Scientist: A phenylalanine sits on a strand of this target, near a loop carrying a lysine between two aspartates. The protein is a bacterial Nmd3 N-terminal domain-containing protein, possibly just one domain of it, and the binder is an 85-residue minibinder.

The target sequence is: MTKQTEGGHAARRDRFVQEGQHDTYKMPGKLKEPTVCKTCGALFHKGRWTWGTKPTGADEIVCPACLRIEDKNPKGFVTLKGTYKDQHRDQVMGLIHNAEAQEKKEYPLARIMTIENRAEGLVVLTTDTHLPRRIGEALKHAHHGELELQYDKDEDFIRVTWIG

The starting binder is: EEYIKGFAVETKSGKRVQVLVVYEEEEDGDMIEVNARFEAYLITDEGLEPVKVDMRKTRRVLKKDRYKILLEFAKEVVRELFGDQ

Co-folded model of the target and the binder:
Amino acid sequence: MTKQTEGGHAARRDRFVQEGQHDTYKMPGKLKEPTVCKTCGALFHKGRWTWGTKPTGADEIVCPACLRIEDKNPKGFVTLKGTYKDQHRDQVMGLIHNAEAQEKKEYPLARIMTIENRAEGLVVLTTDTHLPRRIGEALKHAHHGELELQYDKDEDFIRVTWIG
Amino acid sequence: EEYIKGFAVETKSGKRVQVLVVYEEEEDGDMIEVNARFEAYLITDEGLEPVKVDMRKTRRVLKKDRYKILLEFAKEVVRELFGDQ
């Protein structure tokens, strides 16, 4: 199995924080309107990302969410601990995916990147900071558990831990 | 009160590392004293692999420099874990 990478993948390296560099997911200027993500089809119009019909002549980019997915560079973590997630796995996975489906309707850049089994628990990685909160609330409503939220002071990163 | 900020850092050798900076701050006028501990993951095609980190860092900076010092901590951690001076 062979995957071709364009020479050097300079765009990906530019998005990672290199020694001596700043935040790499900021757009280098004002985003033109209309603009569409060529990967997922989200449309940037009226100052926000939406789902809509692609206008003729729209600029094409890869949106911040799709870039984070490509880079495996999340803005959010949800860690599920305890036995409930194992005993009721189908229900738990359903709640997680439903939360994404609902959040994504209003916020196209709110995505699950991956769901991984790790030593500390079941870990959900997301492209945004809102979806982790929604997932945590859905889990809390489904089962009596404990939520712990950790976030950046400037609200640019979040980790939600649920123990059930 | 404890906060968390993630950075993705790439070394000159091409290792890709996510650093979670878990920090508290104490405010004194325009200054803050930031005390941080760390979690780190090696970014691979198979996912994020935990890396053991047992470090703390403390710095006193202007409030406006919070982002800069958190980023500097993340870079220092990566250098200490994977880089040579």

Colleague: That phenylalanine is the target's F157, and the loop holds its D152, K153 and D154. All structures and binding outcomes here are computed estimates, and none has been measured. Each trial is compared with the parent, the best design so far.

Scientist: The first trial is E2K. The binder's E2 lies in a loop and only grazes target Q150. What happens?

Colleague: Computed binding stays about the same. The lysine finds no steady partner, and so slight a contact probably offers little to lose. The starting design remains the parent.

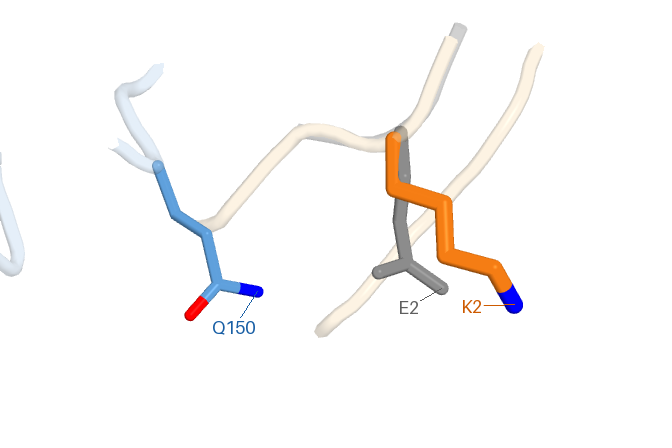
E2K beside target Q150, with the old side chain gray, the new one orange and target residues blue. Throughout, dashed lines are the polar contacts of just the one model drawn; only those that persist from model to model count as bonds in the text.

Scientist: What about D45G, in a binder loop where the aspartate brushes target K72?

Colleague: Predicted binding hardly moves. Glycine brushes K72 too, which suggests the aspartate's charge contributes little.

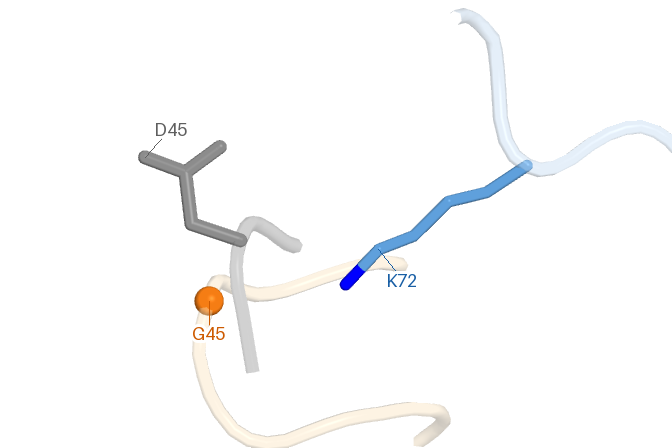
D45G near target K72.

Scientist: Take I4N/R16Y. On the binder's first strand, I4 rests against target Q150, Y151 and F157, with backbone hydrogen bonds to Y151 and D152. On the second, R16 skims target D71.

Colleague: Computed binding goes down sharply, and the binder can no longer be placed reliably. A polar asparagine probably suits that aromatic patch poorly and may unsettle the backbone pairing, but the two mutations cannot be separated.

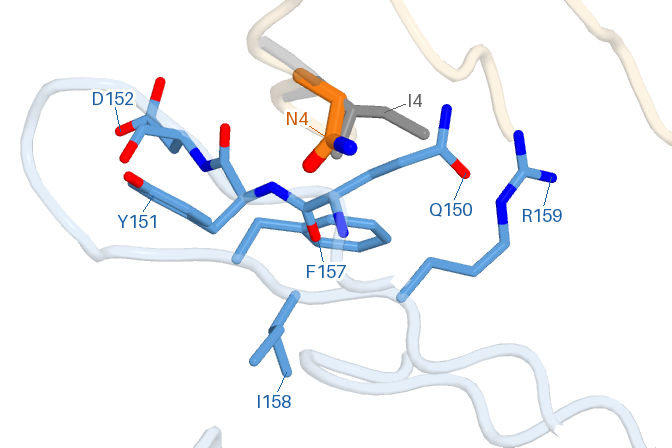
I4N laid onto the parent's pose, among target Q150, Y151, D152 and F157.

Scientist: And D45Q, at the aspartate that lightly touches target K72?

Colleague: It leaves computed binding essentially level. The glutamine gains a hydrogen bond to K72 involving the backbone, to no evident benefit. With glycine also tolerated, this position looks permissive.

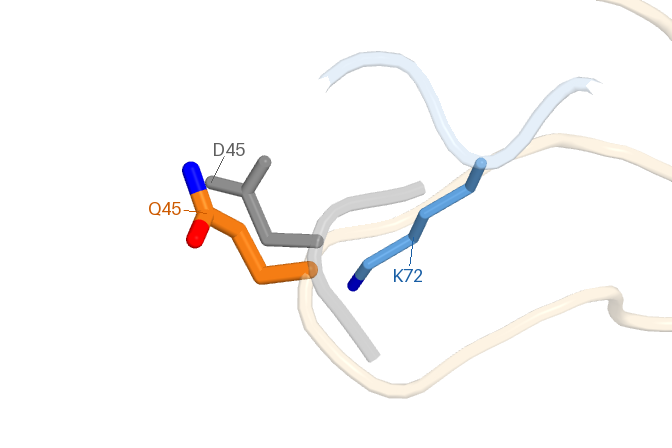
D45Q next to target K72.

Scientist: How does E10R fare? The binder's E10 is on the first strand, just reaching target F16.

Colleague: No real change in binding is predicted. The arginine makes no lasting contact, so the reversed charge apparently has little to act on.

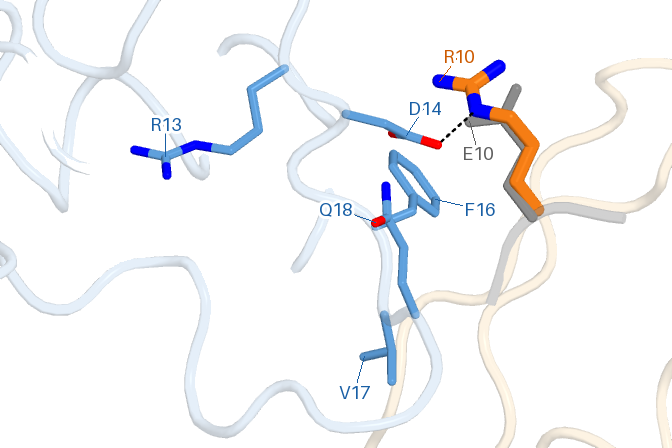
E10R with target R13, F16, V17 and Q18.

Scientist: On the same binder strand, K5 leans against target D152. What does K5E do?

Colleague: It is predicted to impair binding. The glutamate still lies against D152, putting two negative charges together, and their repulsion is the likely cost. The parent keeps its lysine.

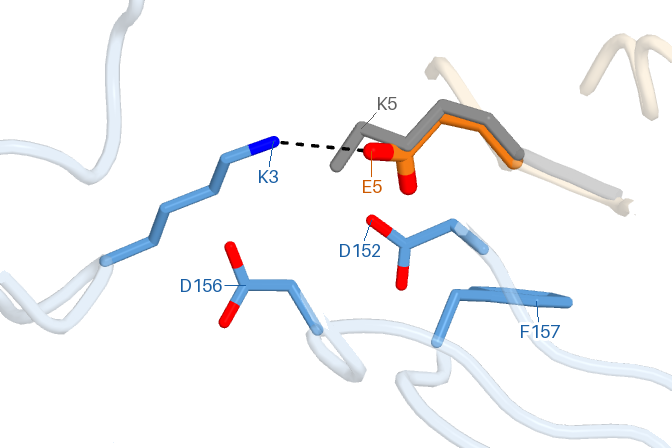
K5E with target D152, D156 and F157.

Scientist: What of E2N, replacing the binder glutamate at the fringe of target Q150?

Colleague: Computed binding holds steady. Asparagine touches Q150 just as faintly. Elsewhere, binder E10 settles against target F16 and binder R16 against target R12, without an apparent gain.

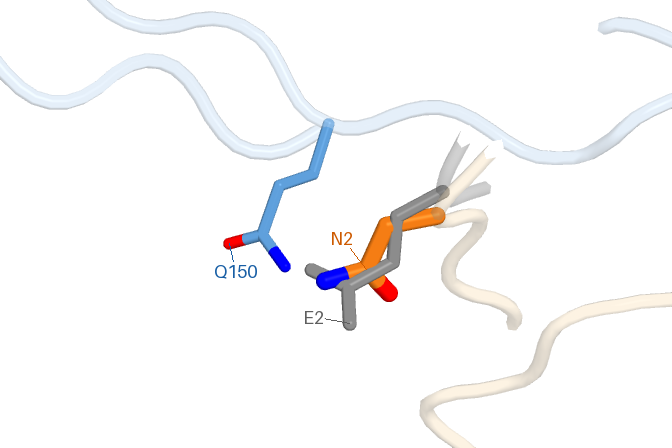
E2N beside target Q150.

Scientist: Consider I4W/E25W. The binder's I4 meets target Q150, Y151 and F157 and pairs with the target backbone, while E25, on the second strand, forms a salt bridge with target K153.

Colleague: The pair is predicted to impair binding severely, leaving no trustworthy model of the complex. Tryptophan may be too bulky where the backbones meet, and the other mutation removes an acid that complements K153. Either or both could be responsible.

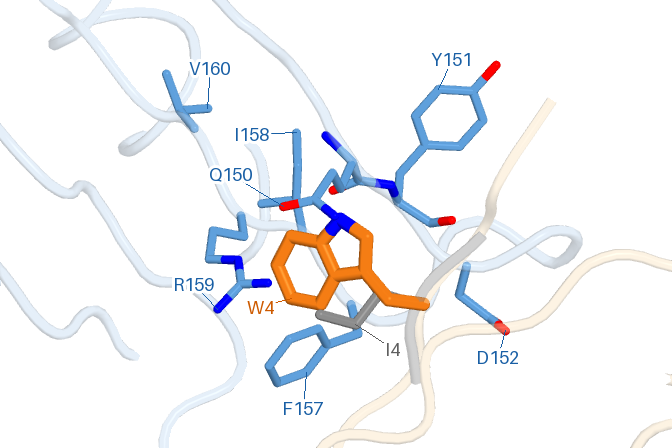
I4W overlaid on the parent's pose, with target Q150, Y151, F157 and R159.

Scientist: How about Y23N? This tyrosine on the binder's second strand hydrogen-bonds to target D152 and the backbone of K153.

Colleague: Computed binding is much as before. The shorter asparagine loses those bonds, and the salt bridges from binder E25 to target K153 and binder R66 to target D154 also disappear. Binder K5 gains one with D152, which may compensate.

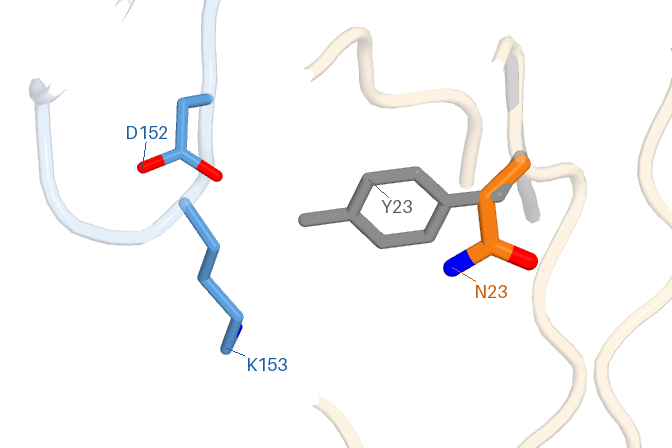
Y23N near target D152 and K153.

Scientist: The binder's terminal E1 makes glancing contact with target Y151. What comes of E1D?

Colleague: The prediction for binding is about the same. The shorter acid has no stable contact, as might be expected at a loose chain end. The parent is still the starting design.

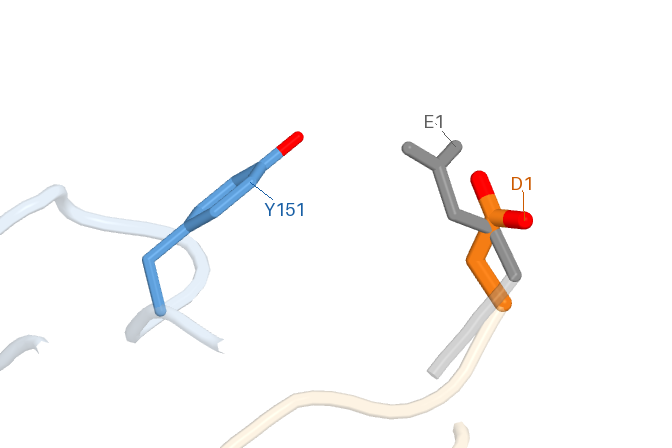
E1D near target Y151.

Scientist: Take E2K/R66A. Binder E2 grazes target Q150. R66, on the binder's helix, bridges to target D154 but also presses against the positive K153.

Colleague: Computed binding goes up, and this becomes the parent. K2 now lies against target Y151 and pairs with its backbone, while A66 has no steady contact. Binder K5 gains a salt bridge with target D152, and binder Y23 loses its hydrogen bonds. Since E2K alone was neutral, relieving repulsion with K153 is a plausible reason, though R66A is not tested alone and the two may cooperate.

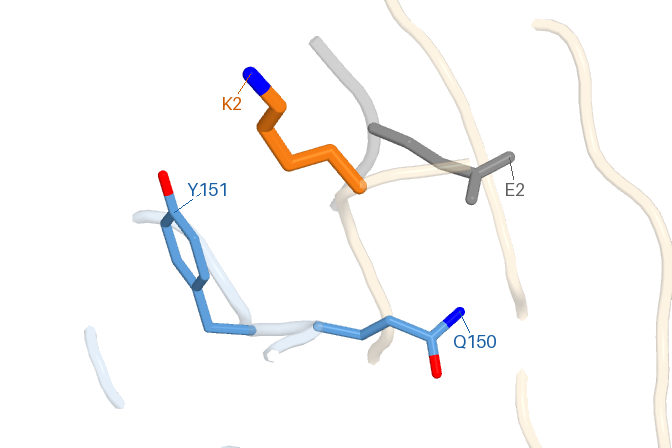
E2K with target Q150 and Y151.

Scientist: What about F7L, where the ring on the binder's first strand rests on target V17?

Colleague: Little change in binding is predicted. Leucine loses that contact, while binder E10 gains a salt bridge with target R12 and binder R16 bonds to the backbone of target D71. These shifts may cancel out, and F7 stays.

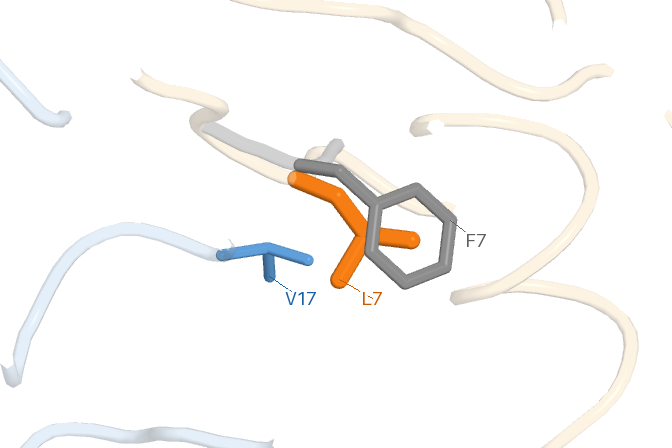
F7L beside target V17.

Scientist: Now E39R/Y67K. On the binder's third strand, E39 forms a salt bridge with target R159. On its helix, Y67 lies against target H22 and hydrogen-bonds to the backbone of Q21 and H22.

Colleague: Computed binding goes down steeply, with no dependable pose to inspect. An arginine facing R159 would turn attraction into repulsion, though losing the tyrosine could also contribute.

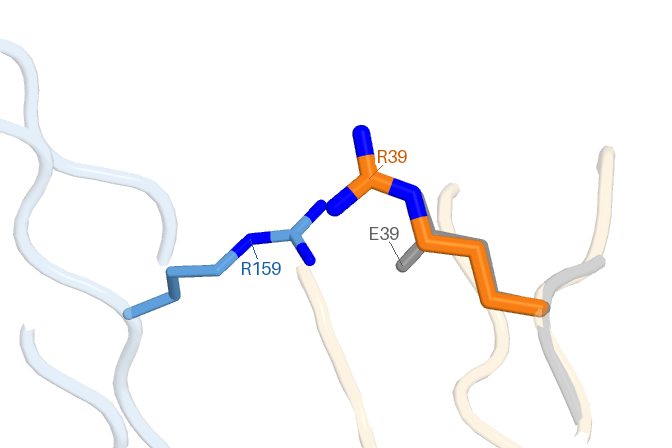
E39R placed on the parent's pose, near target R159.

Scientist: And L48E? That leucine, on the binder's fourth strand, nestles against target P74 and L125.

Colleague: This mutation is predicted to impair binding. The glutamate forms a salt bridge with target R118, and binder Y41 gains a hydrogen bond to target E120, but the contacts with P74 and L125 go. The polar gains probably fail to repay the lost nonpolar packing, and L48 stays.

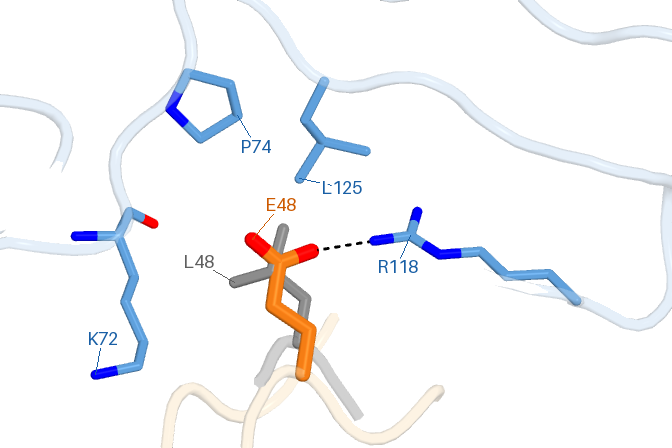
L48E among target K72, P74, R118 and L125.

Scientist: The binder's G6, on the first strand, scarcely reaches target F157. What does G6S do?

Colleague: It is predicted to improve binding and joins the parent. Serine sits against F157, probably filling space that glycine leaves empty, and it may also steady the strand, since glycine is so flexible. Next door, binder K5 trades a salt bridge with target D156 for one with D154.

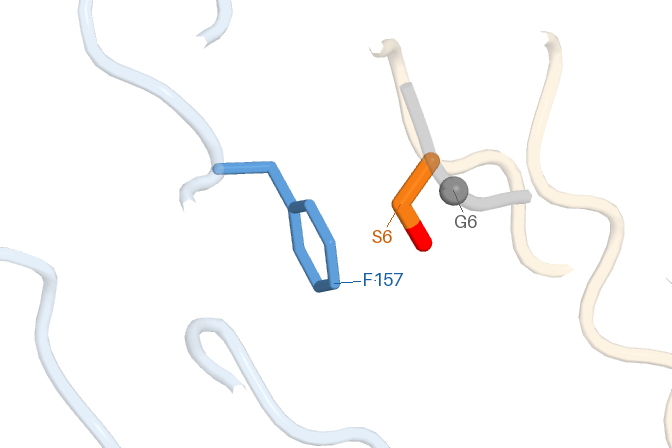
G6S beside target F157.

Scientist: How does E39K fare, at the binder glutamate paired with target R159?

Colleague: Computed binding goes down a long way, and no convincing pose emerges. Here the mutation stands alone, so a positive residue at this position is enough to do the damage. Losing the salt bridge and facing R159 with a like charge would explain both this and the trial containing E39R.

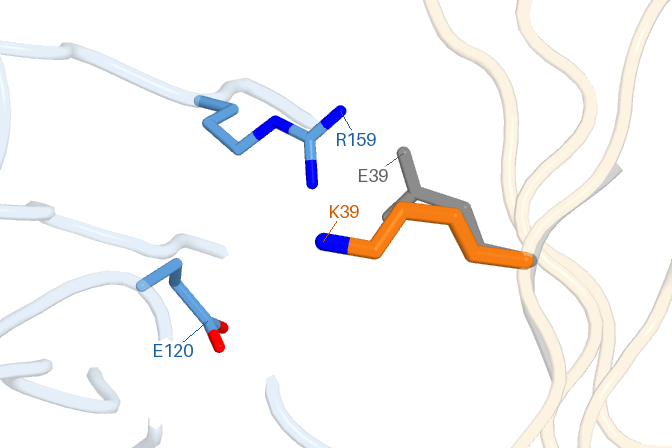
E39K superimposed on the parent's pose, with target E120 and R159.

Scientist: What about Q18L? The binder's Q18, on the second strand, lies against target P74.

Colleague: Computed binding goes up, and the mutation is carried into the parent. Leucine keeps P74 and also reaches target F77, so a hydrocarbon side chain likely suits these nonpolar rings better than an amide does. The gain comes even though binder Y67 loses its hold on target H22.

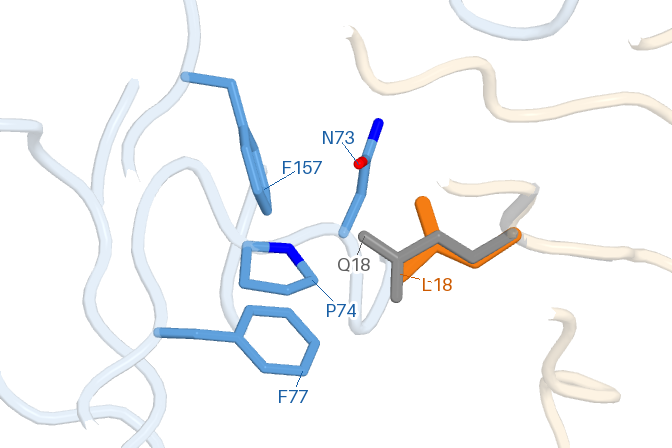
Q18L with target N73, P74, F77 and F157.

Scientist: Consider Y3F/A8L, both on the binder's first strand. Y3 lies along target Y151 and K153, while A8 touches target F16 and pairs with the backbone of V17.

Colleague: Together they leave predicted binding roughly unchanged. F3 keeps the same neighbors, suggesting the hydroxyl is dispensable, and L8 contacts target N73 in place of F16 and V17. Their separate effects are unknown, and neither is kept.

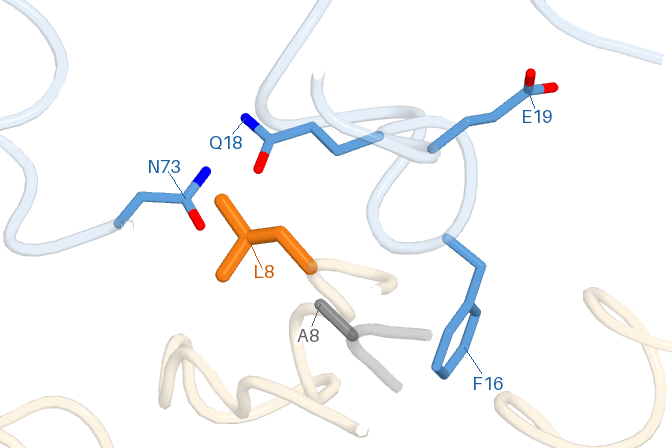
A8L among target F16, Q18, E19 and N73.

Scientist: Which design comes out best overall?

Colleague: The one carrying E2K/G6S/Q18L/R66A. Its computed binding is far above that of the start, and its interface is modelled with confidence.

Its sequence is: EKYIKSFAVETKSGKRVLVLVVYEEEEDGDMIEVNARFEAYLITDEGLEPVKVDMRKTRRVLKKDAYKILLEFAKEVVRELFGDQ

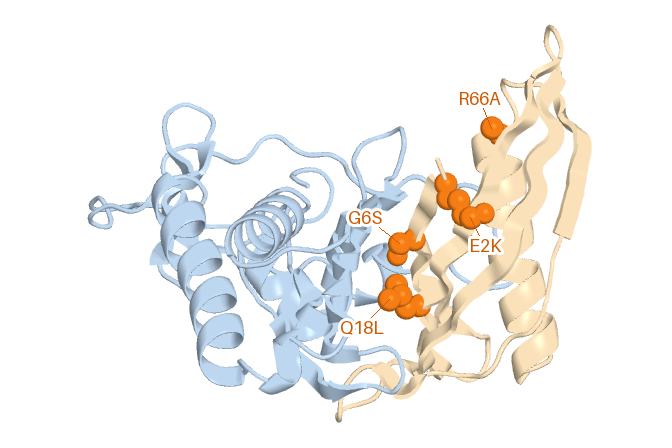
The final complex, with the target pale blue, the binder pale orange and side chains that differ from the start as orange spheres.

Scientist: So what does this target want from a binder?

Colleague: The predictions favor a first strand that pairs with the target backbone at Y151 and D152, and again at V17 and E19. Around target F157, they favor isoleucine at binder position 4 and serine over glycine at 6. Asparagine and tryptophan at 4 are both suspect, although each came with a second mutation.

They also favor nonpolar cover for target P74, F77, L125 and F157, supplied by the binder's L18, L20 and L48, with Y41 also against F77. Trading the leucine at 48 for an acid is best avoided, even when it makes a salt bridge.

For charge, they favor an acid at binder position 39 facing target R159, and lysine at 5 beside target D152 and D154. Avoid reversing either. Alanine at 66, together with lysine at 2, is preferred to an arginine crowding target K153. Binder positions 1, 7, 10, 23 and 45 tolerate the mutations tried, with little effect on computed binding.